Editing a minibinder against dihydroneopterin aldolase

A loop isoleucine, flanked by a lysine and a glutamate, marks this site on the target, dihydroneopterin aldolase from Chitinophagaceae. Nearby lie a short helix and a proline-rich loop.

Target sequence: MLTVSLHGIKIYAKRGMYAQEQKIENRFEIDVDIMVPAIDTNEIPFVDYSIIRKVVAEMFEKPYDIIEHYIRDIHAGLKQQFPGSEKIKIGIRKMNPPMPGQVGYAQIVFEG

Starting minibinder, 94 residues: GPEEVVVIVLDEDGDIVLEQTVEPGEEVPDADADVDPDEVIVAVVDDDRSVSQQIVRLQERRDGDLVYRFLFEDRVFAVVLRENGSVASVERLQ

Predicted structure:
Amino acid sequence: MLTVSLHGIKIYAKRGMYAQEQKIENRFEIDVDIMVPAIDTNEIPFVDYSIIRKVVAEMFEKPYDIIEHYIRDIHAGLKQQFPGSEKIKIGIRKMNPPMPGQVGYAQIVFEG
Amino acid sequence: GPEEVVVIVLDEDGDIVLEQTVEPGEEVPDADADVDPDEVIVAVVDDDRSVSQQIVRLQERRDGDLVYRFLFEDRVFAVVLRENGSVASVERLQ
Repeated sequence: MLTVSLHGIKIYAKRGMYAQEQKIENRFEIDVDIMVPAIDTNEIPFVDYSIIRKVVAEMFEKPYDIIEHYIRDIHAGLKQQFPGSEKIKIGIRKMNPPMPGQVGYAQIVFEG
Repeated sequence: GPEEVVVIVLDEDGDIVLEQTVEPGEEVPDADADVDPDEVIVAVVDDDRSVSQQIVRLQERRDGDLVYRFLFEDRVFAVVLRENGSVASVERLQ
């Protein structure tokens, strides 16, 4: 099993359920892990992690306010680009979400 | 210390009825606001990017002023609204 990761992808976007979030950019941090079969070390497949960054960036151009929609679209886009993958794990952290008190982030993780 | 704080009041439908950017320690000129909020949203920003966003409940009324205390980087600040709901200041308390 070979895992190729791109973690800590930072994207600023005016996305969120509160009205001020359409005027103030929130920071989102995205982690992606792509797991592909590797039978032996002589035939390790190439996984271009620059494609991961591109797919994430393209999906964040969509005007969603719910993180779950970004996860579904990113997963579908990555699965299309890496159809031989066994599993794709995506985590999205919404930093500094508007809540009572100080909260570092809210996170959703999908594995599939 | 934060350079800019955005004070936001939403109505019951979630629409912005007050939005005021304040540099802590500066006095804000009086304005017509006509709000009396139980809560404000306080966003600390850097070039219009959020660094902190907190929902802050009203703690006290002092001579008609409305006081909302929040923490940022382990320091206590107060948003002060006038009786008419306009923002008067954002002050560091501790």

Nothing here is measured in an experiment; all structures and binding effects are computational predictions. Each step edits the parent sequence, meaning the best design so far, and is compared with it.

1. Binder A43 grazes target I24, and binder D48 shares a backbone hydrogen bond with target E25. Is A43V/D48H an improvement over the parent sequence? Prediction: Yes, an improvement, and both edits are carried forward. V43 packs against target I24, while H48 loses the hydrogen bond and only brushes target I24 and E25. Added nonpolar contact from valine is the likelier cause, though neither edit is tested alone.

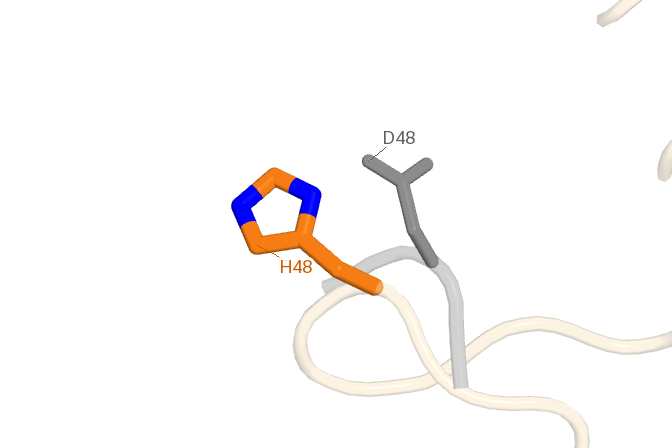
Binder edit D48H, with the old side chain gray and the new one orange; target residues, blue in other close-ups, are too distant to draw. Throughout, dashed lines are the polar contacts of just the one model drawn; the text follows the consensus of the predictions, so the two can differ.

2. Binder I8 rests against target Q20, and binder Q54 against target G101. Does I8L/Q54N bind better or worse than the parent sequence? Prediction: Much worse; expected binding drops sharply. The variant has no reliable placement on the target, so contacts cannot explain why such conservative edits cost so much.

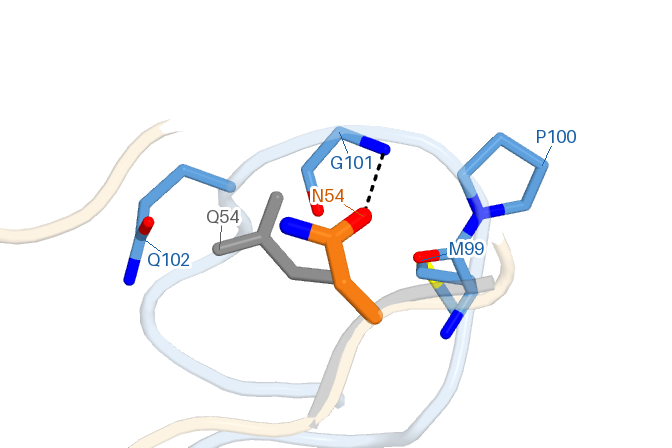
Binder edit Q54N beside target M99, P100, G101 and Q102.

3. Binder R49 lies against target Y12 and forms a salt bridge with E25. Binder I55 touches target Y18, P98, M99 and P100. Would R49K/I55V strengthen the grip? Prediction: No, it greatly weakens the modelled grip. K49 keeps the bridge but no longer packs against target E25, and V55 loses target Y18 and P98. Binder S50 also loses hydrogen bonds, and binder V45 leaves target I24. The pair may loosen the binder's fourth strand, which carries both edits.

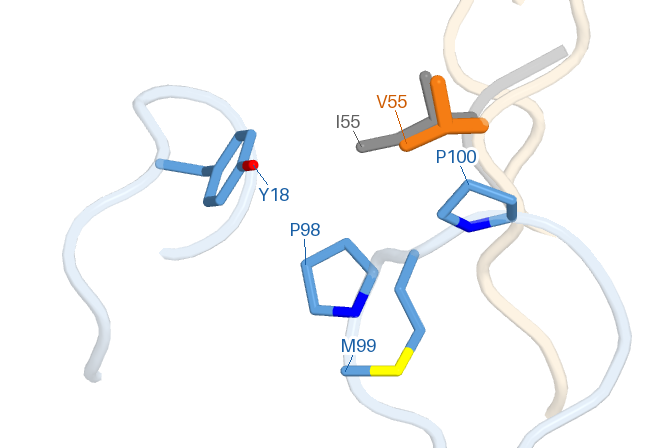
Binder edit I55V with target Y18, P98, M99 and P100.

4. Binder V6 touches target I24, and binder S50 hydrogen-bonds to target E25 and N26. Is V6L/S50R an improvement? Prediction: No, it is a large step backward. No dependable bound structure emerges. Leucine may fit poorly against target I24, or arginine's charge may be hard to bury, but both ideas are conjecture.

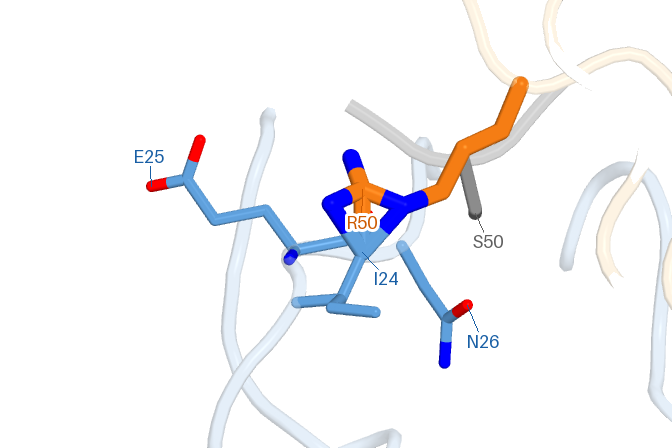
Binder edit S50R near target I24, E25 and N26.

5. Binder V43 and V45, on the third strand, both press against target I24. Does V43Y/V45F bind better or worse? Prediction: Far worse; computed binding falls steeply. The binder's position becomes uncertain. Plausibly, aromatic rings overfill a space that suits the compact valines.

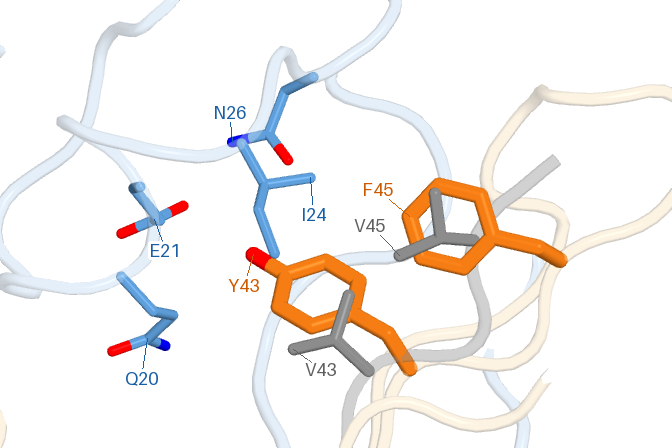
Binder edits V43Y/V45F with target Q20, E21, I24 and N26.

6. Binder S50 hydrogen-bonds to target E25 and N26, while binder S52 skims target N96. Would S50T/S52P tighten the hold? Prediction: No, the expected hold is much weaker. There is no trustworthy arrangement to inspect. Proline lacks an amide hydrogen and restricts the backbone, so it may distort the fourth strand, although threonine could contribute.

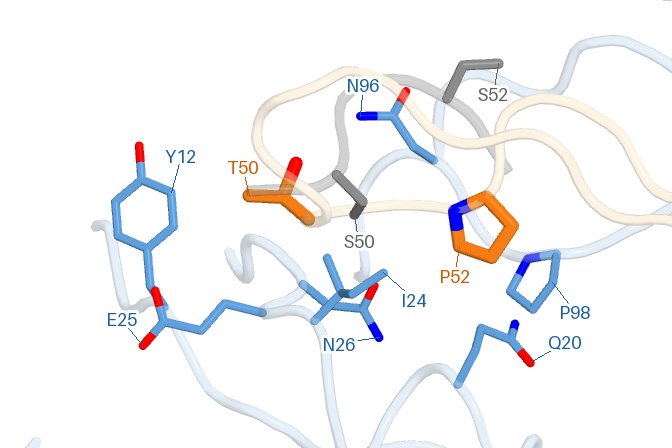
Binder edits S50T/S52P, laid onto the parent's pose, with target residues including E25, N26 and N96.

7. Binder I8, on the first strand, contacts target Q20, and binder L71 just reaches target Q102. Does I8F/L71E improve on the parent sequence? Prediction: Yes, it improves, and both edits are kept. F8 spreads across target Q20, K23 and I24. E71 remains marginal, but the backbone of binder E73 gains a hydrogen bond to target Q102. The broad ring probably helps by covering the isoleucine and the carbon chains of its polar neighbours, though either edit may contribute.

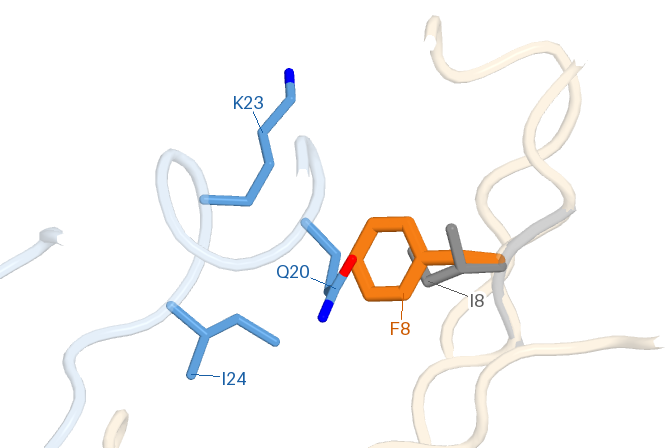
Binder edit I8F with target Q20, K23 and I24.

8. Binder S50 makes hydrogen bonds to target E25 and N26, and binder I55 contacts target Y18 and P98 through P100. Does S50M/I55V bind better or worse? Prediction: Better; modelled binding improves, and this becomes the parent sequence. M50 trades serine's side-chain bonds for packing against target I24, N26 and N96, while its backbone bonds to target E25 and N96. V55 retains only its packing and backbone bond with target M99. Since I55V also appears in the setback of step 3, methionine spanning both target loops is the likelier source of the gain.

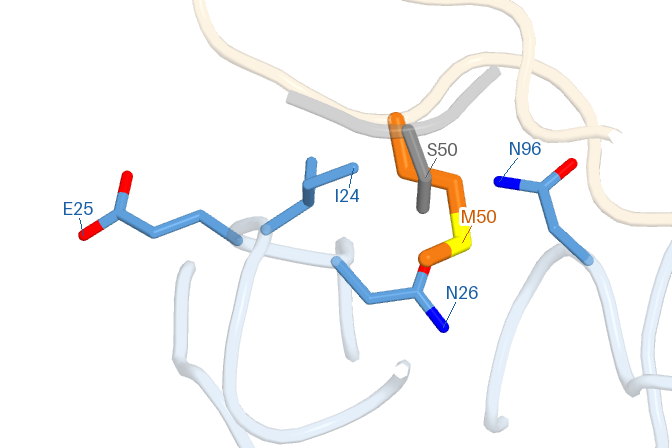
Binder edit S50M with target I24, E25, N26 and N96.

9. Binder E19 forms a salt bridge with target K23, and binder M50 nestles among target I24, N26 and N96. Would E19Q/M50N strengthen the grip? Prediction: No, the computed grip weakens greatly. Neutral Q19 hardly meets target K23. N50 hydrogen-bonds to target N26 but gives up methionine's packing and the backbone bond to target E25. New polar bonds apparently cannot repay these combined losses.

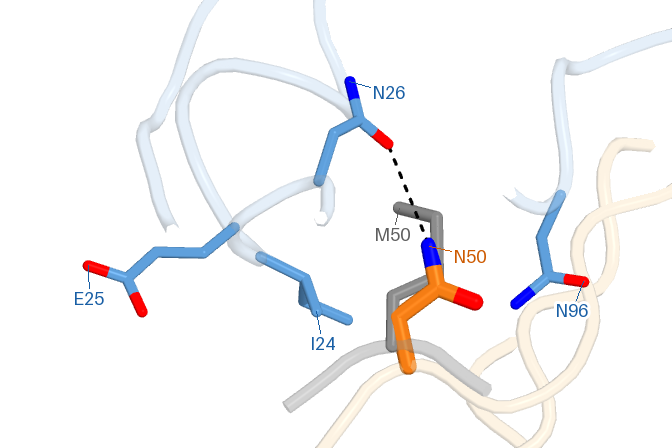
Binder edit M50N with target I24, E25, N26 and N96.

10. Binder F8 covers target Q20, K23 and I24, the last also touched by binder V43. Is F8L/V43P an improvement? Prediction: No, it is a major setback. L8 makes no lasting contact, though P43 touches target Q20 and I24. Binder V6 and I16 lose contacts while binder V5 and V7 gain them. This suggests a shifted binder, perhaps from losing the ring, putting proline in a strand, or both.

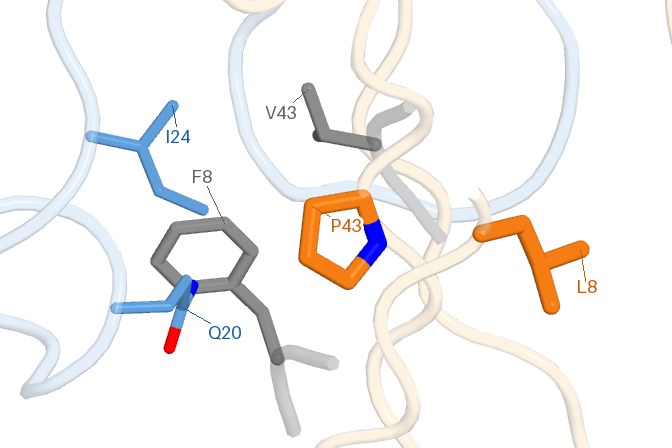
Binder edits F8L/V43P, with the old binder laid onto the new pose, beside target Q20 and I24.

11. Binder I16, in a loop, leans on target A19 and K23. Binder R49 touches target Y12 and pairs with E25. Does I16P/R49E bind better or worse? Prediction: Much worse; expected binding falls sharply. P16 keeps the same partners, while E49 bridges to target R27 instead. Binder V6 and V45 leave target I24, and binder E19 loses its salt bridge. The charge reversal may pull the interface out of alignment, though proline could also reshape its loop.

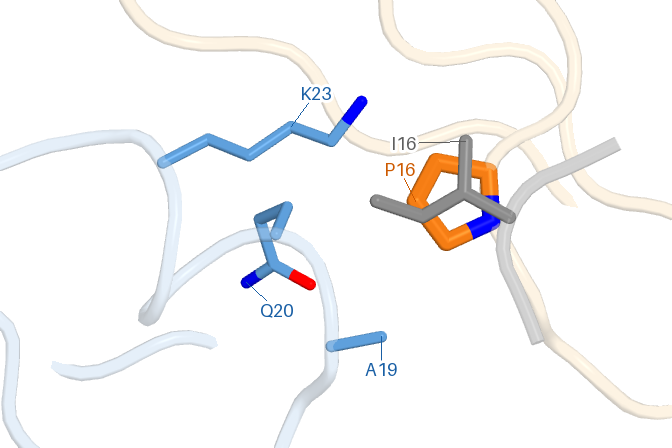
Binder edit I16P with target A19, Q20 and K23.

12. Binder L10 lightly brushes target A19 and Q20, and binder Q54 sits against target G101. Would L10S/Q54S tighten the hold? Prediction: No, it weakens the modelled hold. S10 has no stable partner. S54 hydrogen-bonds to the backbone of target G101, but binder E73 loses its bond to target Q102. The small serines may give up more packing than they repay.

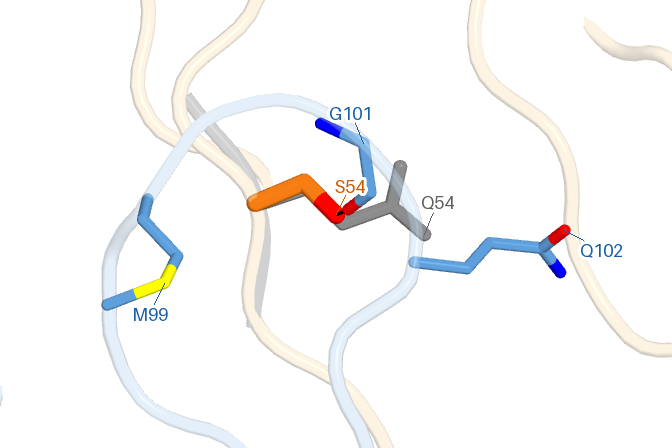
Binder edit Q54S near target M99, G101 and Q102.

13. Binder V6 and F8 both meet target I24, and the ring also covers target Q20 and K23. Is V6A/F8G an improvement? Prediction: No, it is a long step backward. A6 scarcely reaches target I24, and G8 makes no sustained contact. Binder I16 and M50 lose packing too. Removing so much side chain probably leaves the nonpolar patch poorly covered.

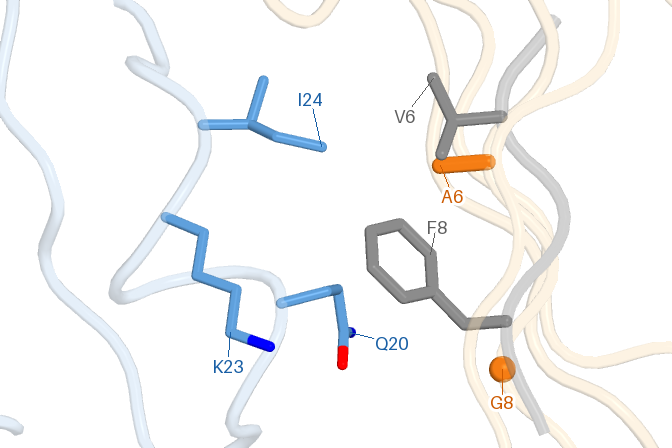
Binder edits V6A/F8G with target Q20, K23 and I24.

14. Binder Q53 hydrogen-bonds to target Q20 and the N96 backbone, and lies against target N96 and P98. Binder E71 grazes target Q102. Does Q53I/E71H bind better or worse? Prediction: Far worse; computed binding drops steeply. The complex has no convincing arrangement. Isoleucine cannot make glutamine's side-chain hydrogen bonds, a plausible cause, though the histidine is not ruled out.

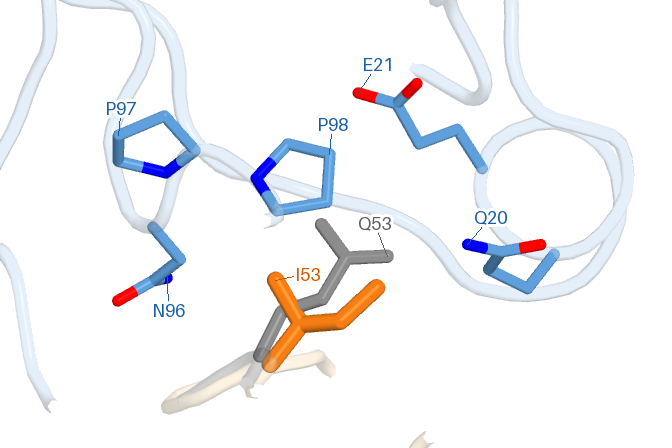
Binder edit Q53I with target Q20, E21, N96, P97 and P98.

15. Binder M50 fits against target I24, N26 and N96, and binder Q54 against target G101. Would M50Y/Q54K strengthen the grip? Prediction: No, the expected grip is far weaker. With the binder's placement unresolved, the cause is uncertain. A rigid ring may not fit where flexible methionine does, and lysine may suit the target loop poorly.

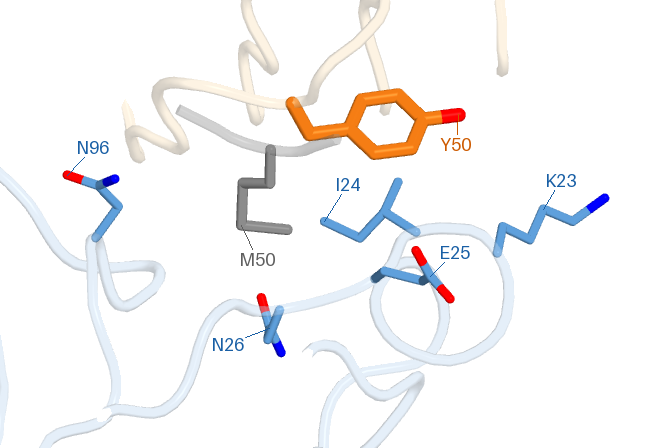
Binder edit M50Y with target K23, I24, E25, N26 and N96.

16. Binder E19 pairs with target K23, while binder Q53 links target Q20 and N96 through hydrogen bonds. Does E19V/Q53S improve on the parent sequence? Prediction: No, it falls far behind. V19 has no persistent contact. S53 still touches target N96 and P98 but loses the hydrogen bonds. Both replacements seem to remove useful polar links, valine lacking the charge and serine the reach.

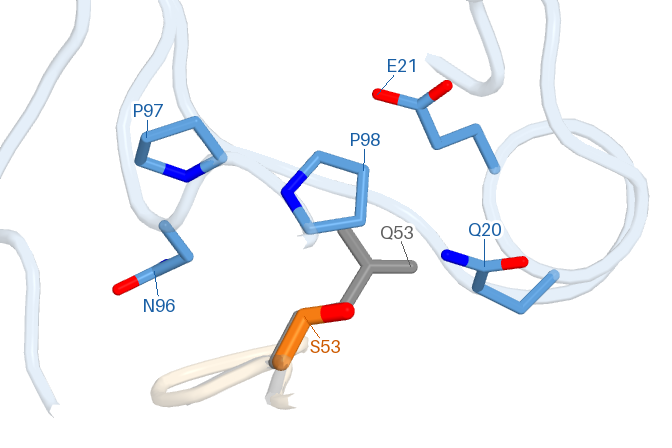
Binder edit Q53S with target Q20, E21, N96, P97 and P98.

17. Binder V6 rests on target I24, and the backbone of binder E73 bonds to target Q102. Does V6I/E73D bind better or worse? Prediction: Worse; modelled binding drops. D73 adds a hydrogen bond to target Q102, but binder I6, F8 and V45 all lose their packing against target I24. The larger isoleucine may disturb a closely fitted cluster, outweighing the new bond.

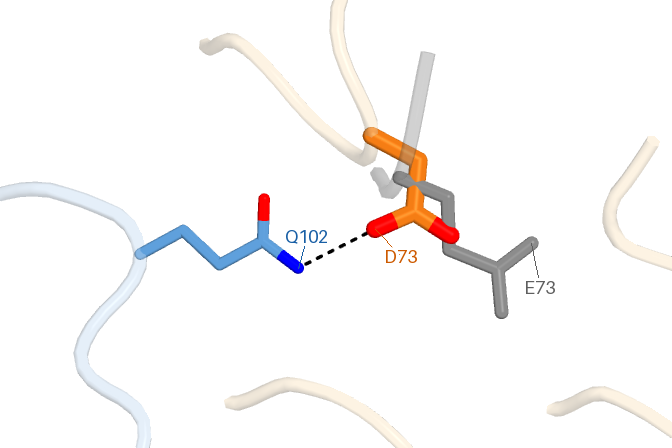
Binder edit E73D beside target Q102.

The best design comes from step 8 and carries I8F/A43V/D48H/S50M/I55V/L71E. It is predicted to bind far better than the starting design, and its interface is modelled with confidence.

Final sequence: GPEEVVVFVLDEDGDIVLEQTVEPGEEVPDADADVDPDEVIVVVVDDHRMVSQQVVRLQERRDGDLVYRFEFEDRVFAVVLRENGSVASVERLQ

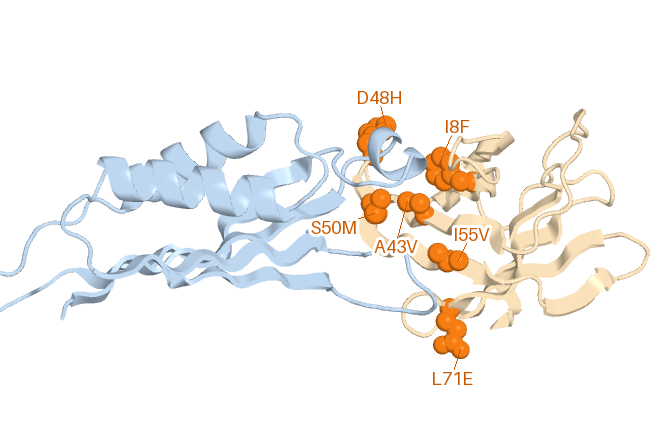
The final complex, with the target pale blue, the binder pale orange and side chains that differ from the start as orange spheres.

The predictions favor a fitted nonpolar cluster around target I24: compact valines at binder positions 6, 43 and 45, phenylalanine at 8 extending over target Q20 and K23, and flexible methionine at 50 reaching target N26 and N96. Binder I16 and I41 add nonpolar contact along the target helix.

Around that cluster, they favor a fourth strand whose backbone bonds to target E25, N96 and M99, with a long hydrogen-bonding amide at binder position 53 and glutamine at 54 against target G101. They also favor complementary charges, binder E19 facing target K23 and binder R49 facing target E25. Binder H48, V55 and E71 are retained without clear evidence of a benefit of their own.

The predictions disfavor resizing the binder valines around target I24, removing the ring at position 8, placing arginine, tyrosine or asparagine at 50, replacing Q53 or Q54, breaking the salt bridges, and putting proline in interface strands. An extra hydrogen bond is not expected to make up for lost packing around target I24. Because every step pairs its edits, these preferences for individual positions remain inferences.